The target is YALI0D11125p, from Yarrowia.

Target sequence: MSFPTTPRINSGLLGDFYGKTVRIIGKVESQDGEIVNLDANGPVKVKSDGSDYVVGHFYEVVGKVEGSDQIVGLTATDFGENINPEQVKKLVGYCQKFPSVFGEA

Starting nanobody, numbered sequentially along the chain: QVQLVESGGGLVQAGGSLRLSCGASGTISRLSAMGWYRQASGKQRELVASIYRNGGTEYADSVKGRFTISRDNAKNTVYLQMNSLKPEDTAVYYCKADERSYGGAADYWGQGTQVTVSS

Here is the predicted structure of the unmutated complex.
Amino acid sequence: MSFPTTPRINSGLLGDFYGKTVRIIGKVESQDGEIVNLDANGPVKVKSDGSDYVVGHFYEVVGKVEGSDQIVGLTATDFGENINPEQVKKLVGYCQKFPSVFGEA
Amino acid sequence: QVQLVESGGGLVQAGGSLRLSCGASGTISRLSAMGWYRQASGKQRELVASIYRNGGTEYADSVKGRFTISRDNAKNTVYLQMNSLKPEDTAVYYCKADERSYGGAADYWGQGTQVTVSS
């Protein structure tokens, strides 16, 4: 039995995976230097390695969670503009099951 | 939404210690992180320490080894233990909570508590 090596998450789960490597599918809203702003069921910042992302394209980014709103991108796959939003929602939303309160006892 | 109440600030001599508290209330089920930022007069607000939902912690380099962030889940309260205080630590300390939900994100800030470290 082995654990999944790279879970697929969205913006809402970043705090549950601080310090871990994750996969995030999202649409690039903007890029400001090294910071790429994704919409992955909520905002996510990707610190890129200098690669340029295409605004308006969907990407799957593999990266390490290093903040409440940020991952450091390791690799990215460009899916283009022709992605069914409902299919993206299903892929991203699949990992959310039971939100817990911060500070849950 | 989320209300944050800080306490524990004050005046202390260099080398001394203070403990800040930040209690969270309201609709806190989607908080992904809580932490402390500080703003010295004339400076930009900067991260001091954060604690994440999974228990991970993050510190500014300038406070590592001197400051410790912790939480009491039963009280929804985050603490910042500040030891070996220096005059450079003088600032208003703000509690911040990061909310993450499907479709959105929000930040919440406390009103701030003054920490003054005299030489």

All structures and binding outcomes here are computed predictions, and none comes from an assay.

Ser101 to Thr, in the binder's CDR3: a better binder, by prediction. Serine only grazes target Gly12 and Asn41, and threonine keeps just the light touch on Asn41. Its branched side chain may steady the loop, but the contacts do not explain the gain. Thr101 enters the working design.

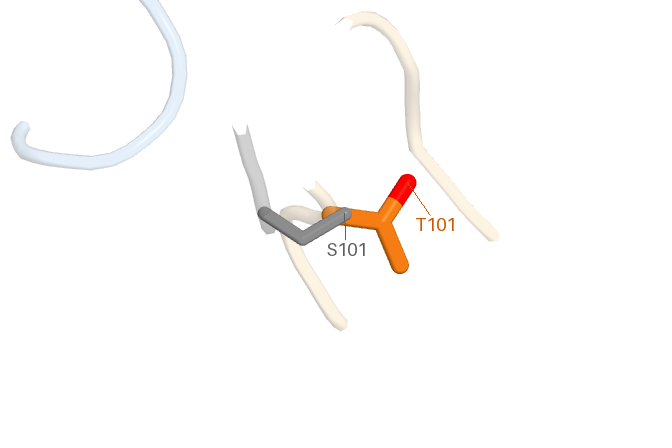
Ser101 to Thr, with the old side chain gray and the new one orange; target residues, blue in these close-ups, are too distant to appear here. The close-ups each come from a single predicted structure, whose polar contacts are dashed; the text follows the consensus of the predictions, so the two can differ.

Arg100 to Phe may render the binder far less potent at binding the target than the working design. This CDR3 arginine hydrogen-bonds to target Ser11 and the backbone of Pro43, and lies against Ser11, Gly12 and Asp69. Phenylalanine has neither hydrogen-bond donors nor charge to offer this polar patch, and the variant cannot be placed on the target with confidence. Arg100 stays.

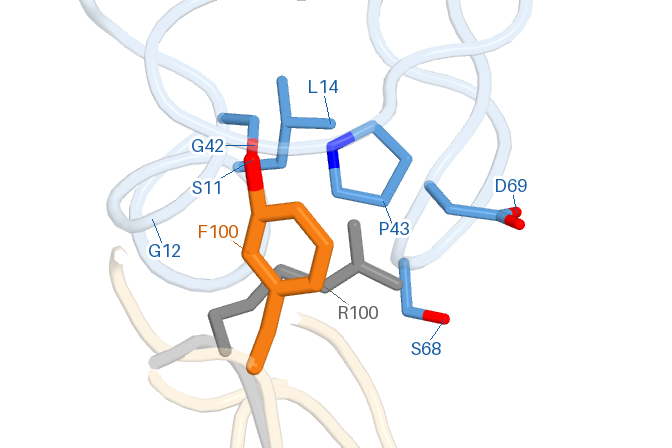
Arg100 to Phe, near target Ser11, Gly12, Pro43 and Asp69.

Bottom line on Asp98 to Tyr with Arg100 to Tyr: much poorer predicted binding. Asp98, also in CDR3, rests against target Ser68 and hydrogen-bonds to it. The pair of mutations replaces charged, hydrogen-bonding side chains with bulky rings, and no reliable complex emerges. Either could be responsible, and both are dropped.

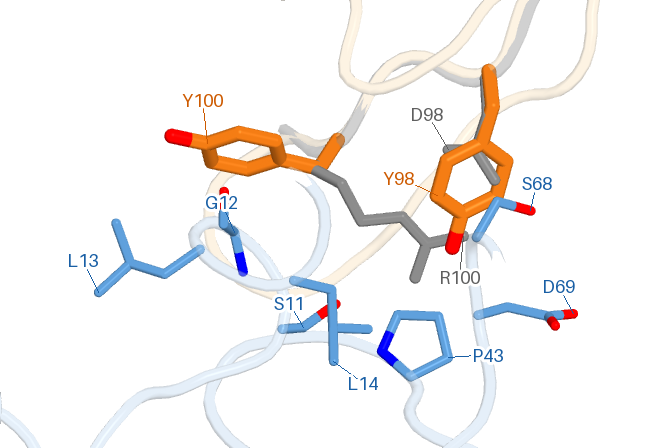
Asp98 to Tyr and Arg100 to Tyr, laid onto the earlier pose near target Ser11, Pro43, Ser68 and Asp69.

By the model's reckoning, the variant with Tyr52 to Lys and Gly56 to Trp is a far weaker binder than the working design. In CDR2, Tyr52 lies against target Tyr18, Gly67 and Ser68, while Gly56 just brushes Tyr18. Lysine gives up the flat ring, and tryptophan adds bulk where there was no side chain. The variant's position is uncertain and the effects cannot be separated, so neither is kept.

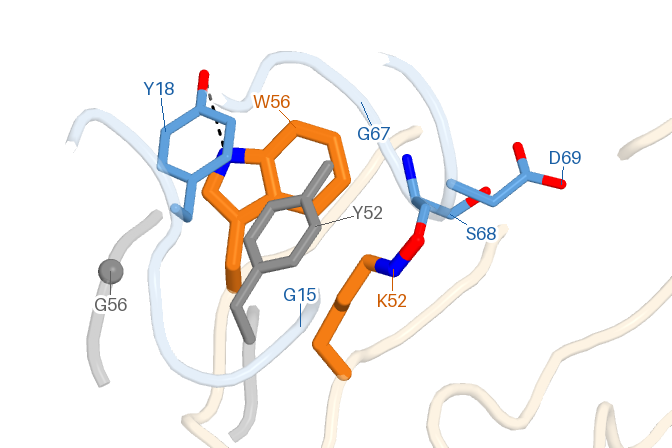
Tyr52 to Lys and Gly56 to Trp, near target Tyr18, Gly67 and Ser68.

The Ser32 to Thr variant probably binds much less strongly. Ser32, in CDR1, hydrogen-bonds to the backbone of target Gly15. Threonine retains a hydroxyl, yet yields no dependable binding geometry. Its extra methyl may not fit so close to the target's main chain, and serine remains.

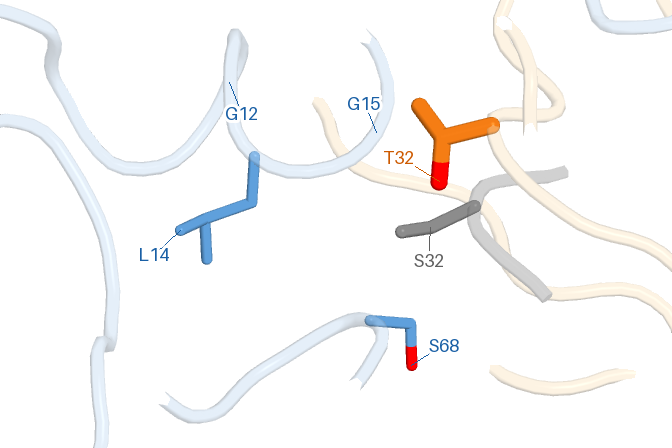
Ser32 to Thr, near target Gly12, Leu14, Gly15 and Ser68.

Taken alone, Gly104 to Asp may well make the binder hold the target far less tightly. This CDR3 glycine skims target Asn41, Gly42 and Pro43, and with aspartate the model finds no convincing arrangement. The loop may need glycine's flexibility, or may lack room for a charged side chain. The mutation is discarded.

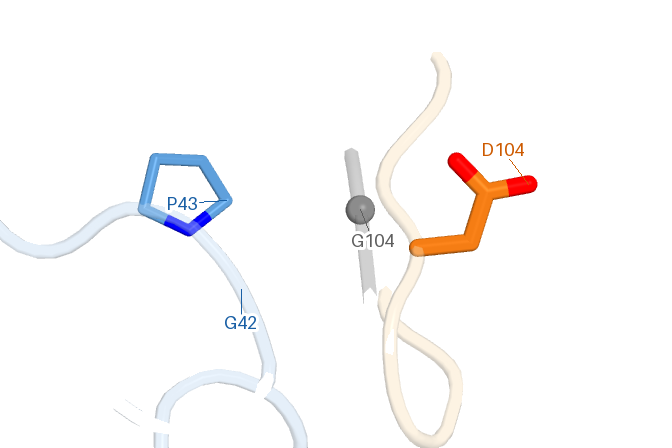
Gly104 to Asp, beside target Gly42 and Pro43.

Ser32 to Ile with Arg100 to Lys: a much worse binder in the prediction. Isoleucine removes the hydroxyl that reaches target Gly15. Lysine keeps the positive charge but lacks the broad guanidinium group with which arginine can bridge target Ser11 and Pro43. No trustworthy complex forms, and since the mutations arrive together, lysine's own effect is unknown. Both are left behind.

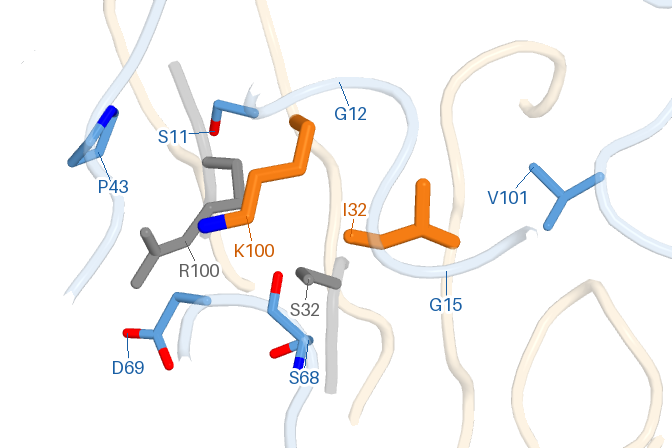
Ser32 to Ile and Arg100 to Lys, near target Ser11, Gly15, Pro43 and Asp69.

Glu58 to Asp with Gly103 to Leu may leave the binder far less potent at binding the target. Glu58, in CDR2, leans on target Tyr18, and Gly103, in CDR3, makes a backbone-to-backbone hydrogen bond with target Asn41. Aspartate shortens the reach of one position, while leucine could crowd the other. The docking becomes uncertain, with neither mutation singled out, and the working design is unchanged.

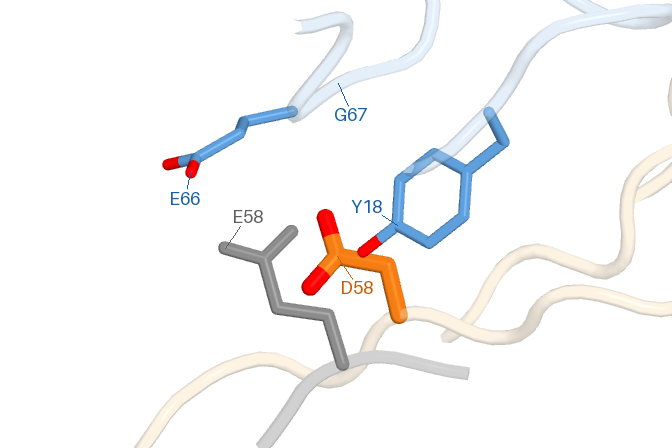
Glu58 to Asp, near target Tyr18, Glu66 and Gly67.

Bottom line on Ala33 to Met with Asp98 to Ser: sharply poorer binding is expected. Ala33, in CDR1, sits at the fringe of target Ser68, the residue to which Asp98 hydrogen-bonds. Added bulk or the lost carboxylate could each disturb this spot. The model cannot settle on a complex, and neither mutation goes forward.

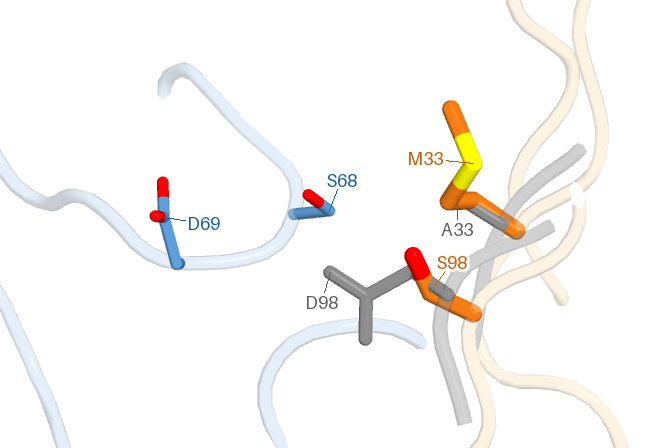
Ala33 to Met and Asp98 to Ser, near target Ser68 and Asp69.

By the model's reckoning, the Asp98 to Thr variant is a much weaker binder than the working design. This time position 98 changes alone, and that is enough to leave the binding geometry unresolved. A branched, neutral side chain apparently cannot replace the carboxylate as a partner for target Ser68. Asp98 is retained.

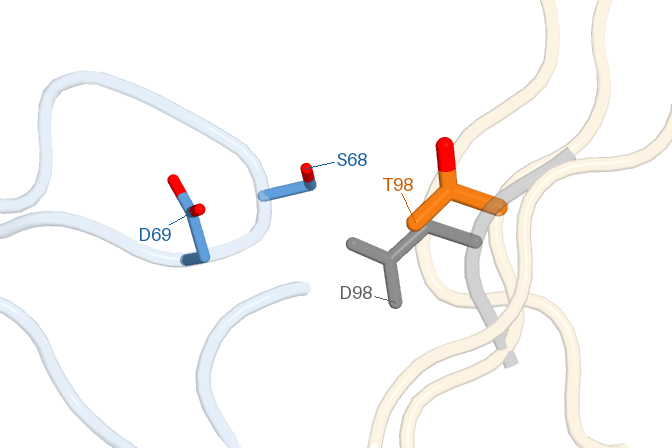
Asp98 to Thr, near target Ser68 and Asp69.

The Arg100 to Leu variant probably binds far less strongly. Leucine can mimic part of arginine's hydrocarbon stem, but cannot hydrogen-bond to target Ser11 or Pro43, or complement the charge of Asp69. As with phenylalanine, no credible placement results, which suggests that hydrophobic contact is not enough here. Arginine stays.

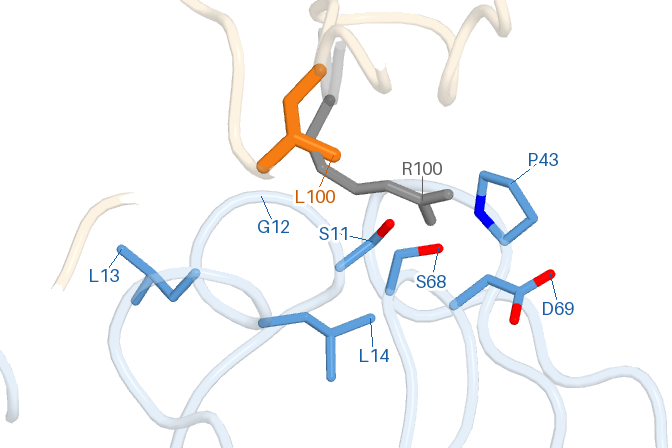
Arg100 to Leu, laid onto the earlier pose near target Ser11, Gly12, Pro43 and Asp69.

Taken alone, the Tyr102 to Asp variant may well bind the target more tightly than the working design. The CDR3 tyrosine simply rests against target Asn41, whereas aspartate hydrogen-bonds to it and forms a salt bridge with target Lys89. The binder's Gly103 also gains a backbone hydrogen bond to Asn41. A small acid seems to suit this amide and nearby positive charge better than a ring does. Asp102 joins Thr101 in the working design.

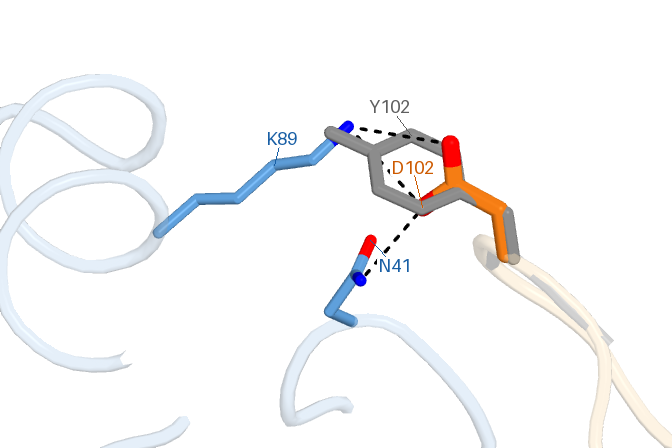
Tyr102 to Asp, with target Asn41 and Lys89.

Glu58 to Tyr: a far worse binder, as modelled. In the current working design, Glu58 makes only glancing contact with target Tyr18 and Glu66. With tyrosine there, the nanobody has no well-defined position on the target. Such light contacts do not explain so large a loss, and the mutation is not adopted.

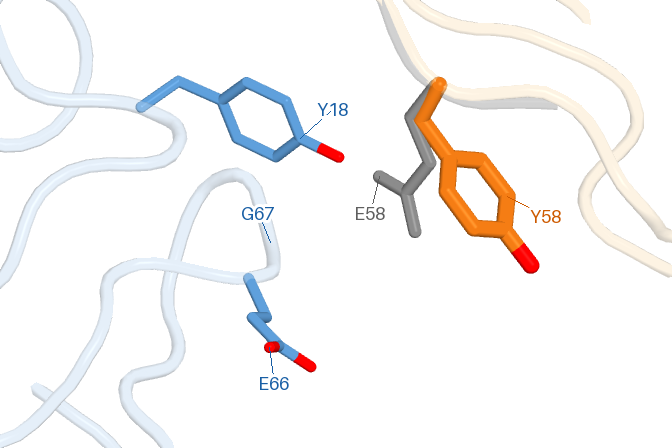
Glu58 to Tyr, laid onto the earlier pose near target Tyr18, Glu66 and Gly67.

Met34 to Val with Glu58 to Tyr may render the binder more potent at binding the target than the working design. Neither methionine nor valine at this CDR1 position touches the target consistently, Tyr58 only grazes target Tyr18, and Gly103 loses its recently gained hydrogen bond. The contacts therefore do not account for the improvement. Since Tyr58 alone fares badly, Val34 makes the difference in its presence, perhaps by changing how the loops sit on the nanobody's core. Valine is not tested by itself, and both mutations are carried forward.

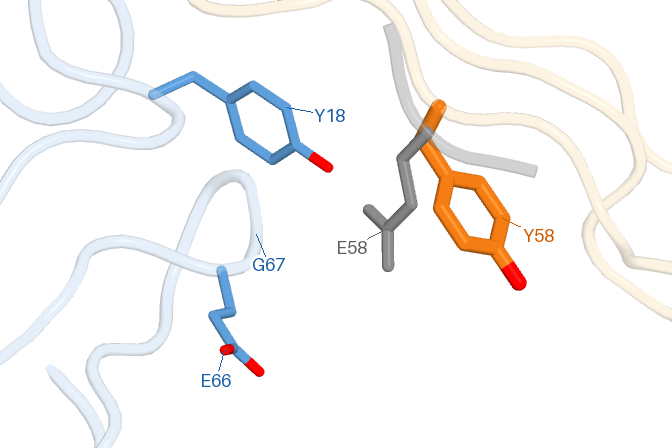
Glu58 to Tyr, near target Tyr18, Glu66 and Gly67.

Bottom line on Thr57 to Leu: predicted binding essentially unaffected. Both side chains at this CDR2 position merely brush target Tyr18, which may be why the exchange is tolerated. Gly103 regains its extra backbone hydrogen bond to target Asn41, without evident benefit. The working design keeps Thr57.

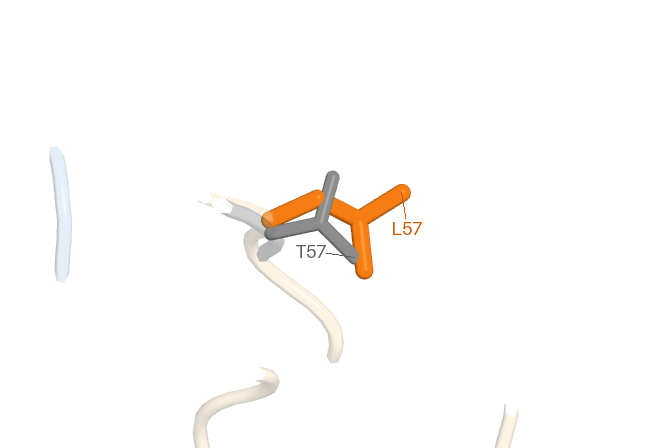
Thr57 to Leu, with no target residue close enough to be drawn.

By the model's reckoning, the Gly103 to Ser variant is a far weaker binder than the working design. Glycine pairs its backbone with that of target Asn41, while serine holds no lasting contact. The nanobody shifts, and Arg100 no longer lies against target Ser11. Even a small side chain seems to upset this close approach, so glycine stays.

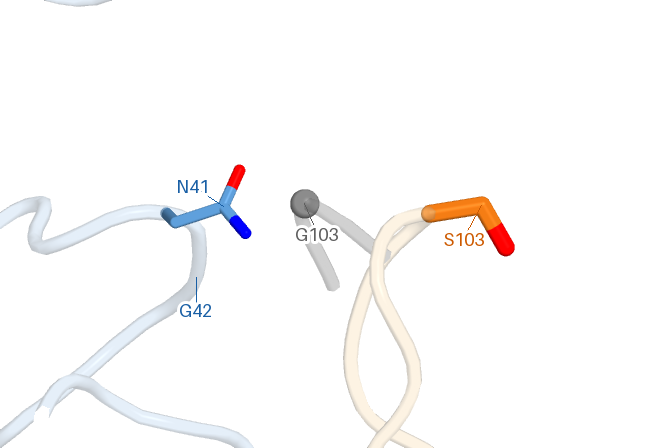
Gly103 to Ser, near target Asn41 and Gly42.

The Asn54 to Ser variant probably binds much less strongly. Serine preserves this CDR2 residue's backbone bond to target Gly15 and its contact with Asp16. However, asparagine's hydrogen bonds to the backbone of target Asp16 and Tyr18 disappear, and the binder moves. Serine is likely too short to stand in for the amide, and Asn54 remains.

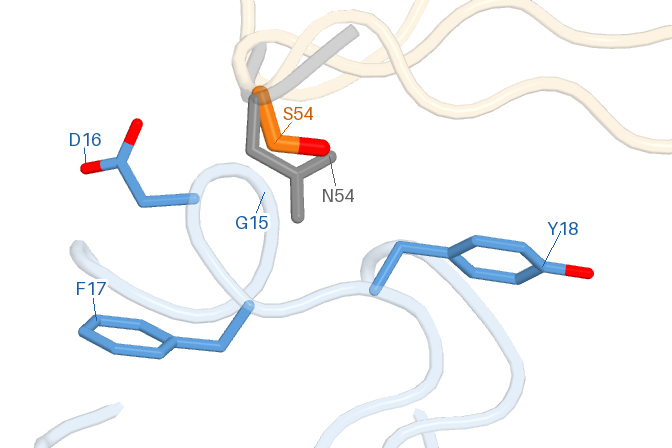
Asn54 to Ser, along target Gly15, Asp16, Phe17 and Tyr18.

Taken alone, the Tyr52 to Arg variant may well bind the target far less tightly than the working design. The ring that covers target Tyr18, Gly67 and Ser68 gives way to a flexible, charged chain, and the complex can no longer be modelled reliably. This surface appears to prefer an aromatic partner, so Tyr52 is kept.

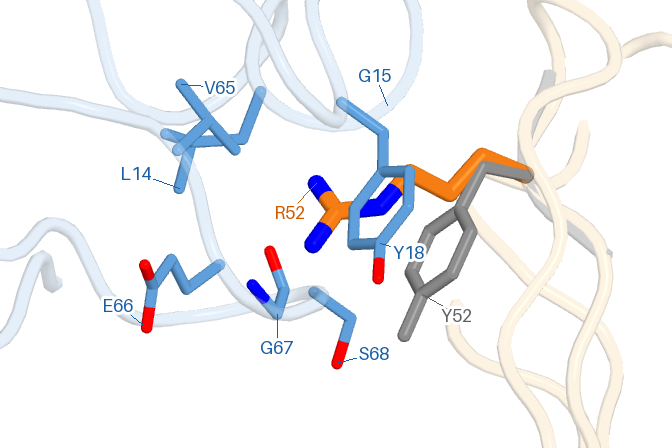
Tyr52 to Arg, laid onto the earlier pose near target Tyr18, Gly67 and Ser68.

Tyr52 to Gln with Asp98 to Ile: a much worse binder, by prediction. Glutamine removes the ring and isoleucine removes the carboxylate, both of which contact target Ser68. No convincing complex remains. This agrees with the single mutations at both positions, though the loss cannot be apportioned, and neither is adopted.

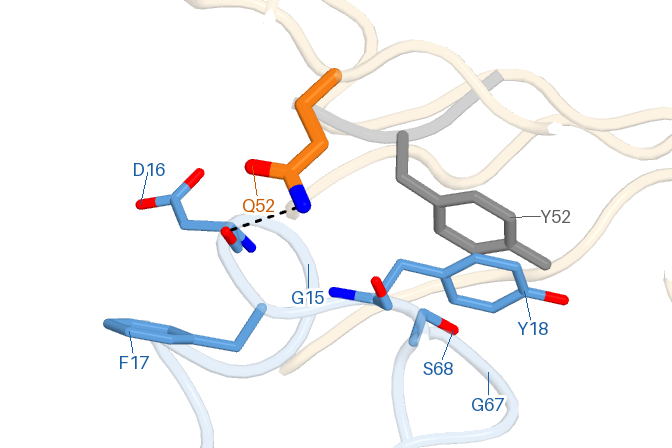
Tyr52 to Gln, near target Tyr18, Gly67 and Ser68.

The best design overall carries Met34 to Val, Glu58 to Tyr, Ser101 to Thr and Tyr102 to Asp. It is predicted to bind far better than the starting nanobody, with moderate confidence in the modelled interface.

Final sequence: QVQLVESGGGLVQAGGSLRLSCGASGTISRLSAVGWYRQASGKQRELVASIYRNGGTYYADSVKGRFTISRDNAKNTVYLQMNSLKPEDTAVYYCKADERTDGGAADYWGQGTQVTVSS

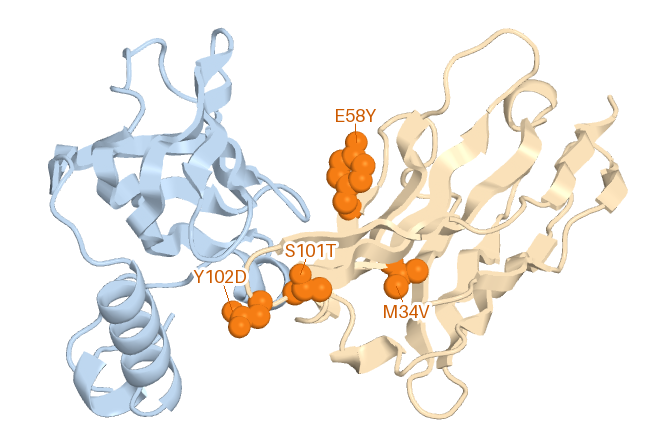
The final complex, with the target pale blue, the binder pale orange and the side chains that differ from the start as orange spheres.

For this target, the predictions favor precisely sized polar residues, many of them reaching exposed backbone. Around target Gly15 to Tyr18, that means the binder's small Ser32 hydroxyl and Asn54 amide, along with Arg53, which is never varied but forms a salt bridge with target Asp16. The aromatic Tyr52 covers target Tyr18, Gly67 and Ser68. In CDR3, the favored set is Asp98 for target Ser68, Arg100 for target Ser11, Pro43 and Asp69, and Asp102 for target Asn41 and Lys89, with glycines at 103 and 104 where the loop runs close to the target.

The predictions also favor Thr101 and the pairing of Val34 with Tyr58, for reasons the contacts leave open. They weigh against Tyr58 without Val34, hydrophobic replacements for Arg100, losing the ring at 52 or the acid at 98, shortening Asn54, and adding bulk at 32, 103 or 104.